Editing a minibinder against a histidine phosphatase family protein

The target is a histidine phosphatase family protein from unclassified Chitinophagaceae.

Target sequence: MNFIICTALFLSTFFFTSCQSTNEIYIVRHAEKSAEPASDPHLTTDGKFRAEILKDILKDKKIKAIFSTEKNRTMETAAPLSRLLNIAVQYYRNDTLPGFLKTVAKLKKNSLIVGHSNTTVTMISSLRLPQTITYIPEDDYDNFFIIKVKNGRVLKLTETTYGTVSPKVK

Starting binder: QRLPRYRVVNIRRVRDPAGRPLIYFVLEQEDDDGAWVRLGPVYYSPEATASNPLKARIYRLFERALAQ

The two are predicted to dock like this:
């Protein structure tokens, strides 16, 4: 007499969890600068207004990190948002470029980076993505770059503008 | 490569503190999911000269919207 052994198969359901993170990095040149002090100029009134506009744009973007070079004009551009969100500005040096942008992307935090005309272009060019703006004139302060990051990897560059048109018509 | 789709919304005539006329608008860009994402305000002067091809496209889009 052959006994048929029925084995009960437990069907275990595996929940596939996908850890996806999507975040954005915002990059601007410092706002309009004055001539004083000559060694490290402050923002003009127009530059302070531009910094306030930047704060208003970014206040609802869940910014968690703010980066600037250690210059009055760049720190002051970041300052309205830094004060609003109570997020300390982290300093970076030009000799960390272009690799610095990849370091920020790996943080997986919505971030603001304030830089200079040449260093801003250096950072976005390092991505080797489709790019229209390869040069920022000295009197041009309204360029706005948005970097989309997925799982710590840069995915997309958006080039746009913000605030009062620049350069100004005299 | 495809150029991003922009639109202009919330057009208003404003004045700066010196009384100079400016035109306020909000620029939006269509994301990959078809949603319009606010990029932020622009305070435009009709005499503005675009410093790059992207701004030239944005200014033409605004001028077309204003003409309707």
């Amino acid at each position: 007499m052959n006994f048929i052994i029925c084995t009960a198969l437990f069907l275990s359901t595996f929940f596939f969890t996908s850890c996806q993170s999507t975040n954005e990095i915002y990059i601007v040149r410092h706002a309009e600068k004055s001539a004083e002090p000559a060694s490290d100029p402050h923002l003009t009134t127009d530059g302070k207004f531009r910094a306030e506009i930047l704060k208003d744009i970014l206040k609802d973007k869940k910014i968690k990190a703010i980066f600037s070079t250690e210059k009055n004009r760049t720190m002051e551009t970041a300052a309205p948002l830094s004060r609003l969100l109570n997020i300390a500005v982290q300093y970076y040096r030009n000799d960390t470029l272009p690799g610095f942008l990849k370091t920020v992307a790996k943080l997986k935090k919505n971030s603001l980076i304030v830089g200079h005309s040449n260093t801003t272009v250096t950072m976005i060019s390092s991505l080797r993505l489709p790019q229209t703006i390869t040069y920022i004139p000295e009197d041009d302060y309204d360029n706005f770059f948005i970097i989309k990051v997925k799982n710590g990897r840069v995915l997309k560059l958006t080039e746009t503008t913000y605030g009062t048109v620049s350069p100004k018509v005299k | 490569q495809r150029l991003p789709r922009y639109r202009v919304v919330n057009i208003r005539r404003v004045r700066d503190p010196a009384g100079r006329p400016l035109i306020y608008f909000v620029l939006e860009q269509e994301d990959d999911d078809g949603a319009w994402v606010r990029l932020g305000p622009v305070y435009y002067s009709p005499e503005a000269t675009a410093s790059n091809p992207l701004k030239a496209r944005i200014y033409r889009l605004f001028e077309r919207a204003l003409a309707q």

All structures and binding effects here are computer predictions, not measurements.

Problem: The starting binder is the first parent, the best design so far. What does P41→I do in its fourth strand?

Solution: Predicted binding is essentially unchanged, so the parent stays. Like proline, isoleucine touches the target's I57 and makes a backbone hydrogen bond with G163. It also reaches the target's I53, to no evident benefit.

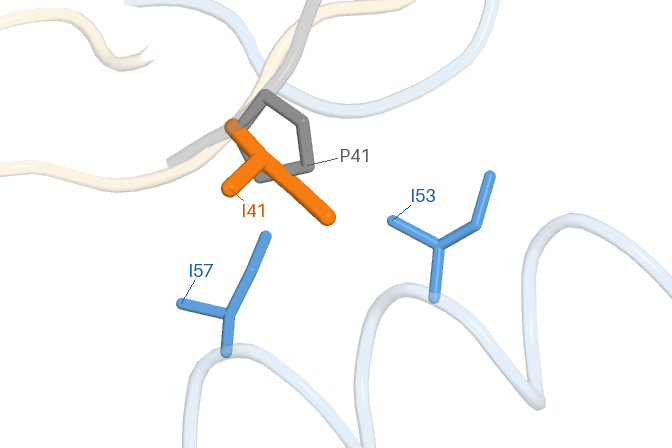
P41→I beside the target's I53 and I57, with the old side chain gray, the new one orange and target residues blue. Only one of the repeated predictions is pictured each time, with dashes for its possible hydrogen bonds; the description keeps to bonds found in a majority of the models.

Problem: How does V42→L fare in the same strand?

Solution: It is predicted to destabilize the complex severely and is dropped. Valine rests against the target's T161, whereas the leucine design cannot be placed reliably. Valine's branching near the backbone suits strands, which may matter here.

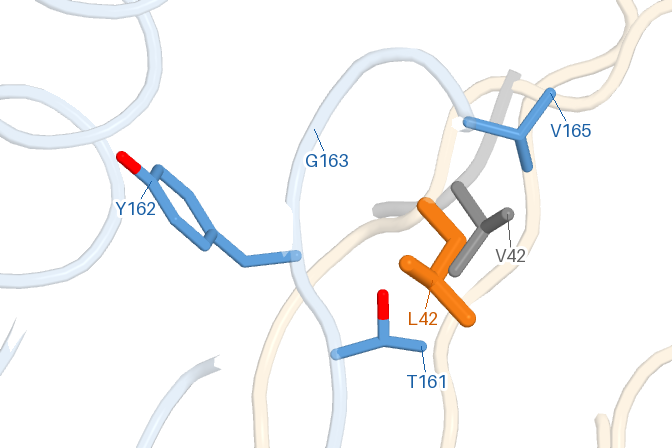
V42→L with the target's T161, Y162, G163 and V165.

Problem: What follows from A18→E in a binder loop?

Solution: The edit is expected to help, and this design becomes the parent. Neither residue holds a lasting contact with the target, so the contacts leave the gain unexplained.

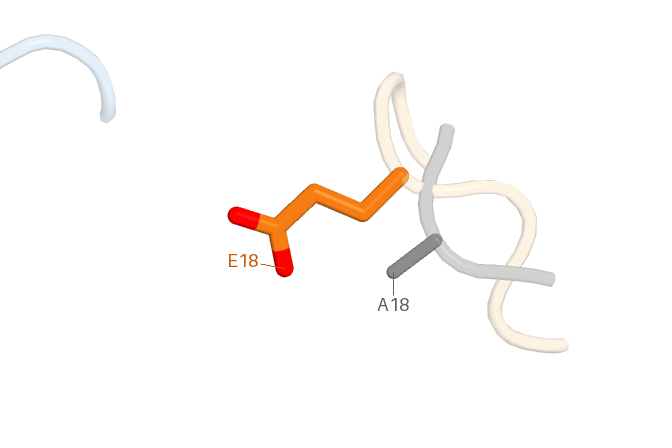
A18→E, with no target residue near enough to draw.

Problem: What about V42→N in the fourth strand?

Solution: This design is predicted to bind far worse and is set aside. Asparagine hydrogen-bonds to the target's T161 and the backbone of Y162, but binder N52 loses its bond to the target's N143, and binder K55 its packing against D142. New hydrogen bonds apparently cannot replace valine's shape.

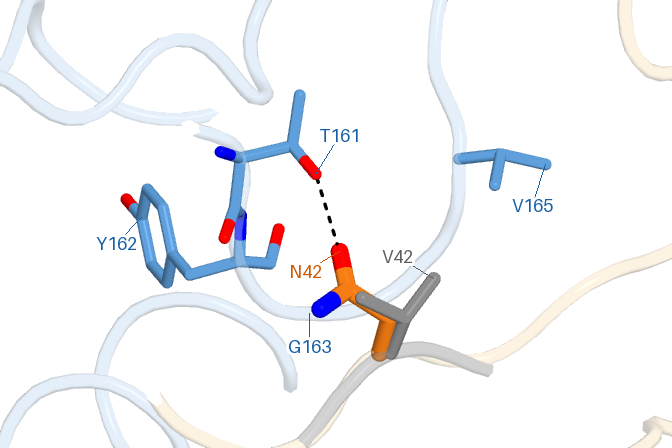
V42→N with the target's T161, Y162, G163 and V165.

Problem: What is the effect of Q29→Y in the third strand?

Solution: It is expected to hurt, so the parent stands. Glutamine hydrogen-bonds to the target's T158, while the bulkier tyrosine only grazes the target's E24 and I146. Binder R38 gains a backbone bond to the target's K61, but binder V42 and K55 lose contact with T161.

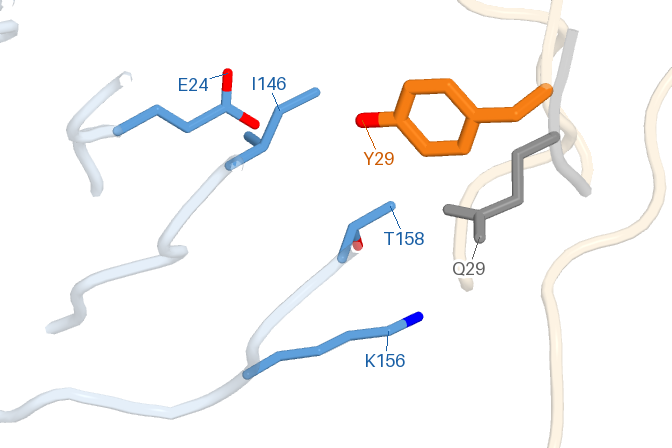
Q29→Y among the target's E24, I146, K156 and T158.

Problem: How does the fourth strand respond to V42→S?

Solution: Much worse binding is predicted, and valine stays. Its contact with the target's T161 gives way to a complex with no dependable arrangement. Larger, polar and smaller replacements all fare badly, suggesting a need for valine's compact, branched, nonpolar shape.

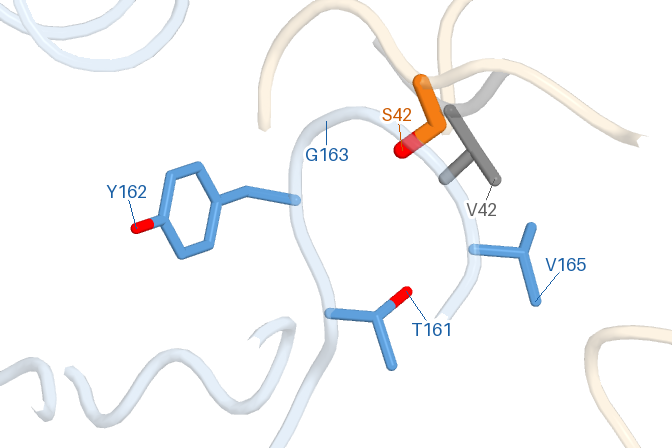
V42→S with the target's T161, Y162, G163 and V165.

Problem: What does L3→Y do in the binder's opening loop?

Solution: It is expected neither to help nor to hurt, and is not kept. Both side chains merely brush the target's T132.

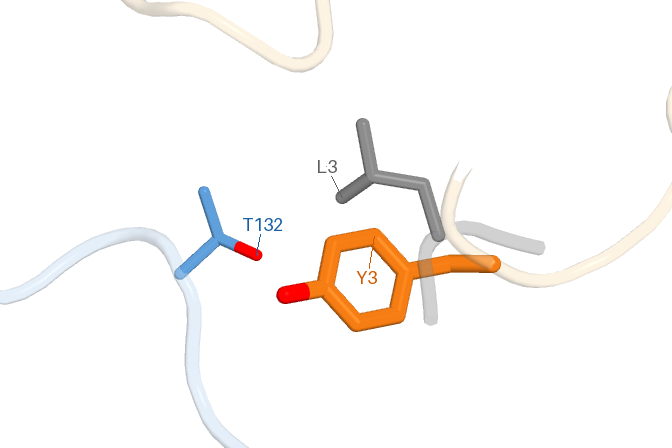
L3→Y near the target's T132.

Problem: How does S51→V fare in the loop before the binder's helix?

Solution: The complex is predicted to be destabilized, so serine stays. Valine touches the target's P167 but cannot supply serine's hydrogen bond to the target's D140, a likely cause. Binder N52 also loses its bond to the target's N143, and binder K55 its packing against D142 and T161.

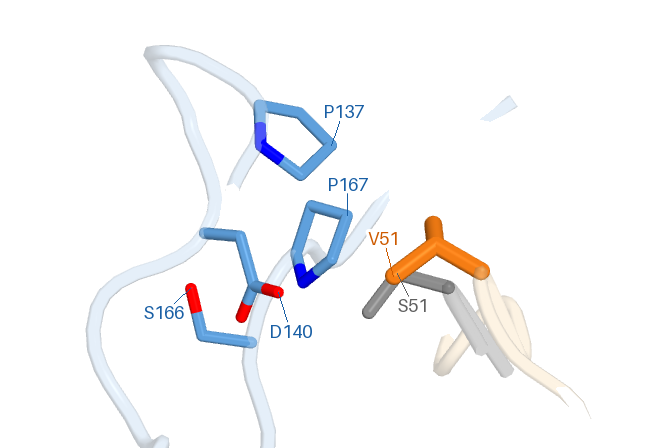
S51→V with the target's P137, D140, S166 and P167.

Problem: What comes of R20→Y in the third strand?

Solution: The design is predicted to bind worse and is discarded. Tyrosine removes a positive charge near the target's K168 but finds no stable contact. Binder L54 gains the target's T160, yet binder V42 and K55 lose T161, and binder D16 nears the target's like-charged D46. These shifts may outweigh the relieved repulsion.

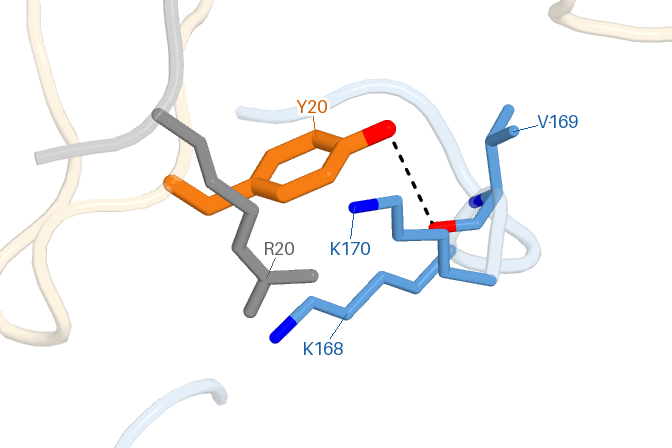
R20→Y near the target's K168, V169 and K170.

Problem: What happens with Q1→V at the binder's N-terminus?

Solution: Predicted stability is about the same, and the parent remains. Neither glutamine nor valine engages the target consistently here.

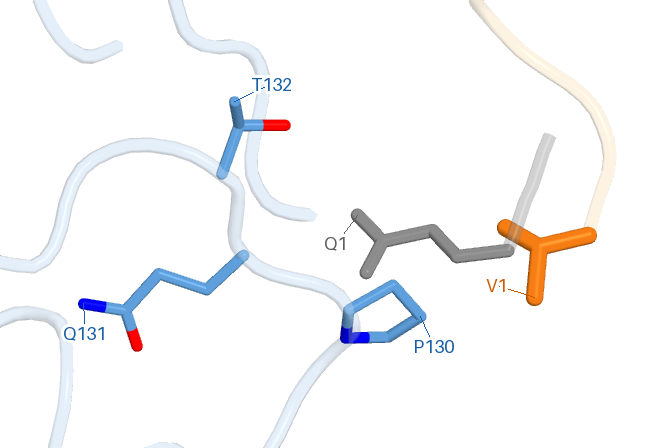
Q1→V near the target's P130, Q131 and T132.

Problem: What does L61→A do in the binder's helix?

Solution: It is predicted to stabilize the complex and joins A18→E in the parent. Neither residue has a persistent target contact, so the effect is probably indirect. Binder E47 gains contact with the target's K168 and a backbone bond with V169, and binder R20 moves away from K168. This comes despite binder Y6 and V42 losing the target's E159 and T161, respectively, and binder D16 approaching D46.

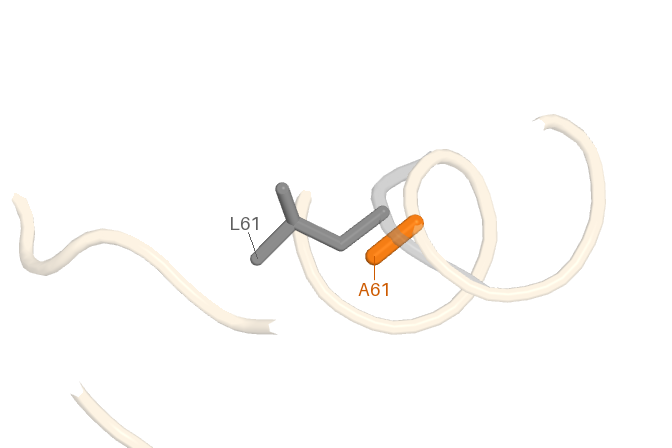
L61→A, with no target residue near enough to draw.

Problem: How does A48→K fare in the loop after the fourth strand?

Solution: The edit is expected to hurt and is dropped. Alanine sits against the target's V165; lysine instead forms a salt bridge with the target's D46, and the binder shifts. Contacts appear with the target's F49, T161 and P167, but binder E47 and T49 lose their backbone bonds with the target's V169 and P167. The salt bridge seems a poor trade for that pairing.

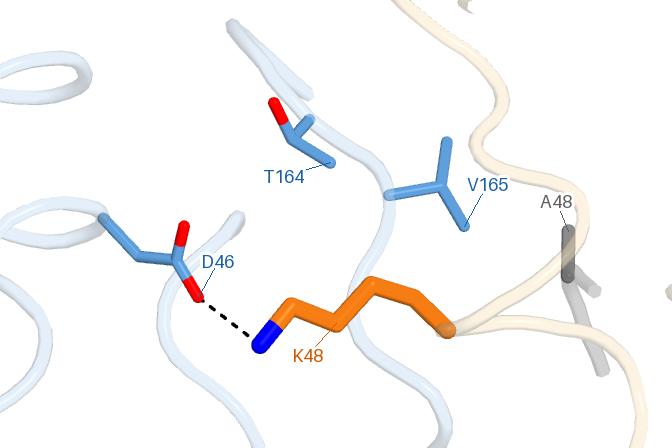
A48→K with the target's D46, T164 and V165, the old binder overlaid on the new pose.

Problem: And A48→I at the same position?

Solution: Strong destabilization is predicted, so alanine stays. With isoleucine, no trustworthy binding arrangement emerges. Both replacements are larger than alanine, suggesting little room beside the target's V165.

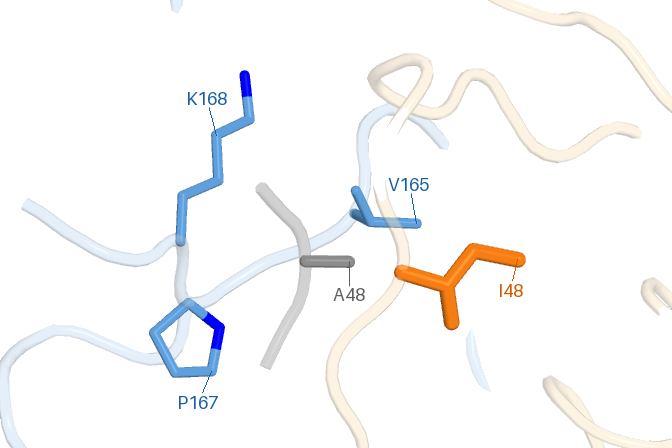
A48→I overlaid on the parent's pose, with the target's V165, P167 and K168.

Problem: What is the effect of P41→A in the fourth strand?

Solution: This design is predicted to bind better and becomes the parent. Alanine keeps the contact with the target's I57 and the backbone bond with G163, while binder Y6 regains its bond to the backbone of the target's E159. Isoleucine brought no gain in an earlier parent, so removing proline seems insufficient; small size may also count.

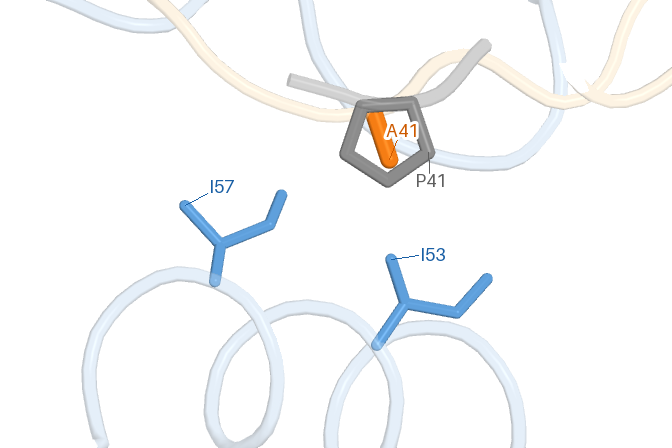
P41→A beside the target's I53 and I57.

Problem: What follows from E47→A in the loop after that strand?

Solution: Worse binding is predicted, and glutamate is retained. It lies along the target's K168 and makes a backbone bond with V169, whereas alanine only touches V169. Binder T49 also loses its packing against the target's P167. The longer, acidic side chain may help hold this loop beside the lysine.

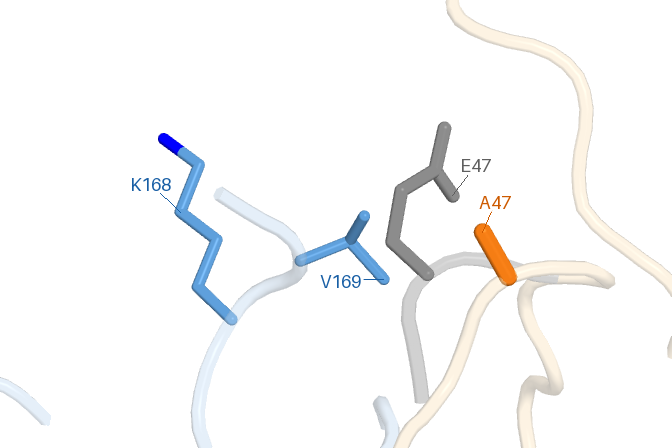
E47→A with the target's K168 and V169.

Problem: How does N52→Y fare just before the binder's helix?

Solution: It is expected to hurt badly and is not kept. Asparagine nestles against the target's I133 and hydrogen-bonds to N143, while the tyrosine design has no reliable placement. The ring is probably too large for this site.

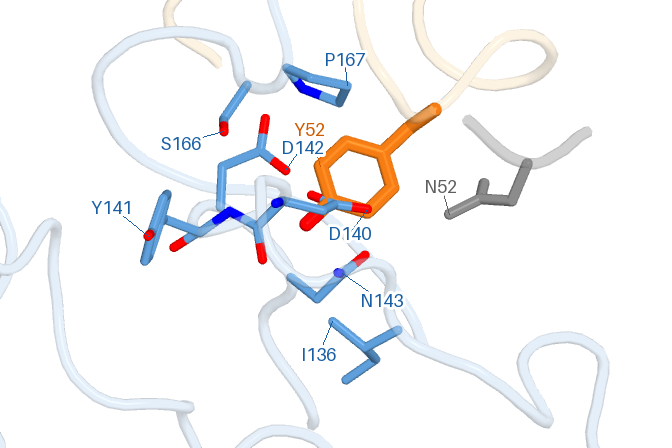
N52→Y overlaid on the parent's pose, with target residues including D140, D142, N143 and P167.

Problem: What does S51→N do in the same loop?

Solution: Predicted binding holds about level, so the parent stays. Asparagine preserves serine's hydrogen bond to the target's D140 and its contact with P167, though binder N52 loses its bond to the target's N143. Compared with valine, this suggests that position 51 needs a hydrogen-bond donor.

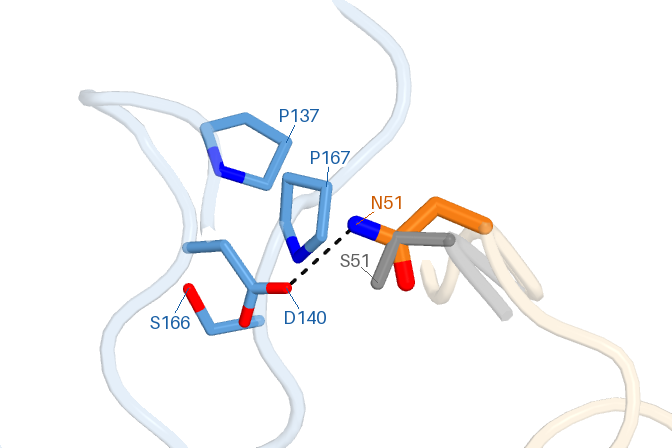
S51→N with the target's P137, D140, S166 and P167.

Problem: What comes of Y43→V in the fourth strand?

Solution: Valine is predicted to destabilize the complex and is dropped. Backbone bonds with the target's G163 and V165 survive, and binder V42 regains T161, but tyrosine's contacts with the target's F49 and I53 vanish. Covering that hydrophobic patch probably takes a large side chain.

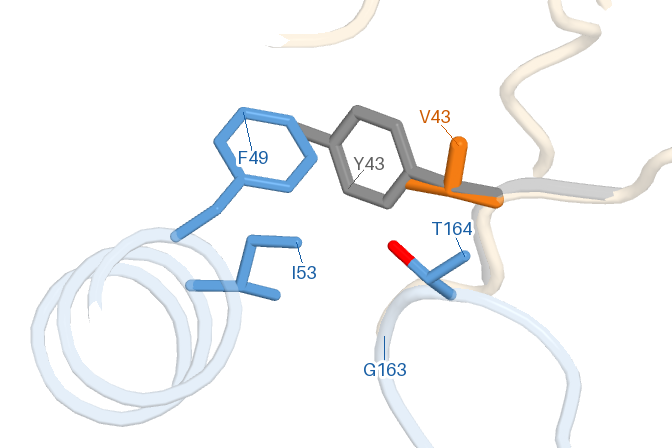
Y43→V with the target's F49, I53, G163 and T164.

The best design carries A18→E + P41→A + L61→A and is predicted to bind far better than the start, with a confidently modelled interface.

Final binder: QRLPRYRVVNIRRVRDPEGRPLIYFVLEQEDDDGAWVRLGAVYYSPEATASNPLKARIYRAFERALAQ

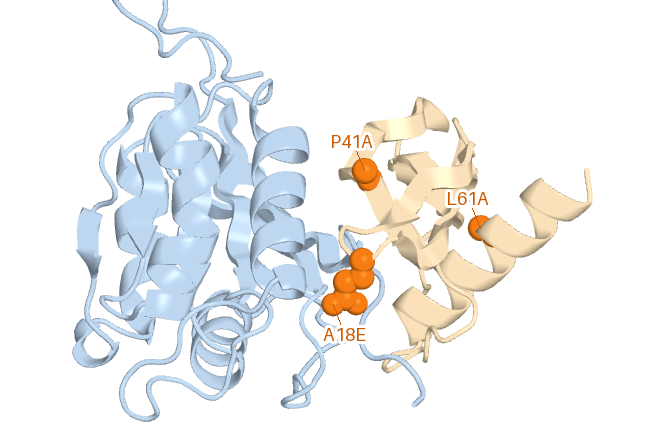
The final complex, with the target pale blue, the binder pale orange and the changed side chains as orange spheres.

The predictions favor a binder whose backbone pairs with the target's G163 and V165 through positions 41 and 43, and with P167 and V169 through positions 49 and 47. Along the strand, they favor alanine at 41, valine at 42 and a large ring at 43 over the target's F49 and I53. The following loop does best with glutamate at 47 beside the target's K168, alanine at 48 against V165, a hydrogen-bond donor at 51 for D140, and asparagine at 52 by I133 and N143.

Binder K55, never edited, forms modelled salt bridges with the target's D140 and D142. Glutamine at 29 and arginine at 20 are preferred to tyrosine, and E18 and A61 are expected to help without any evident favorable contact of their own. The predictions argue against bulk at 48 or 52, replacing V42, shrinking Y43 or E47, and gaining one polar contact at the expense of the surrounding fit.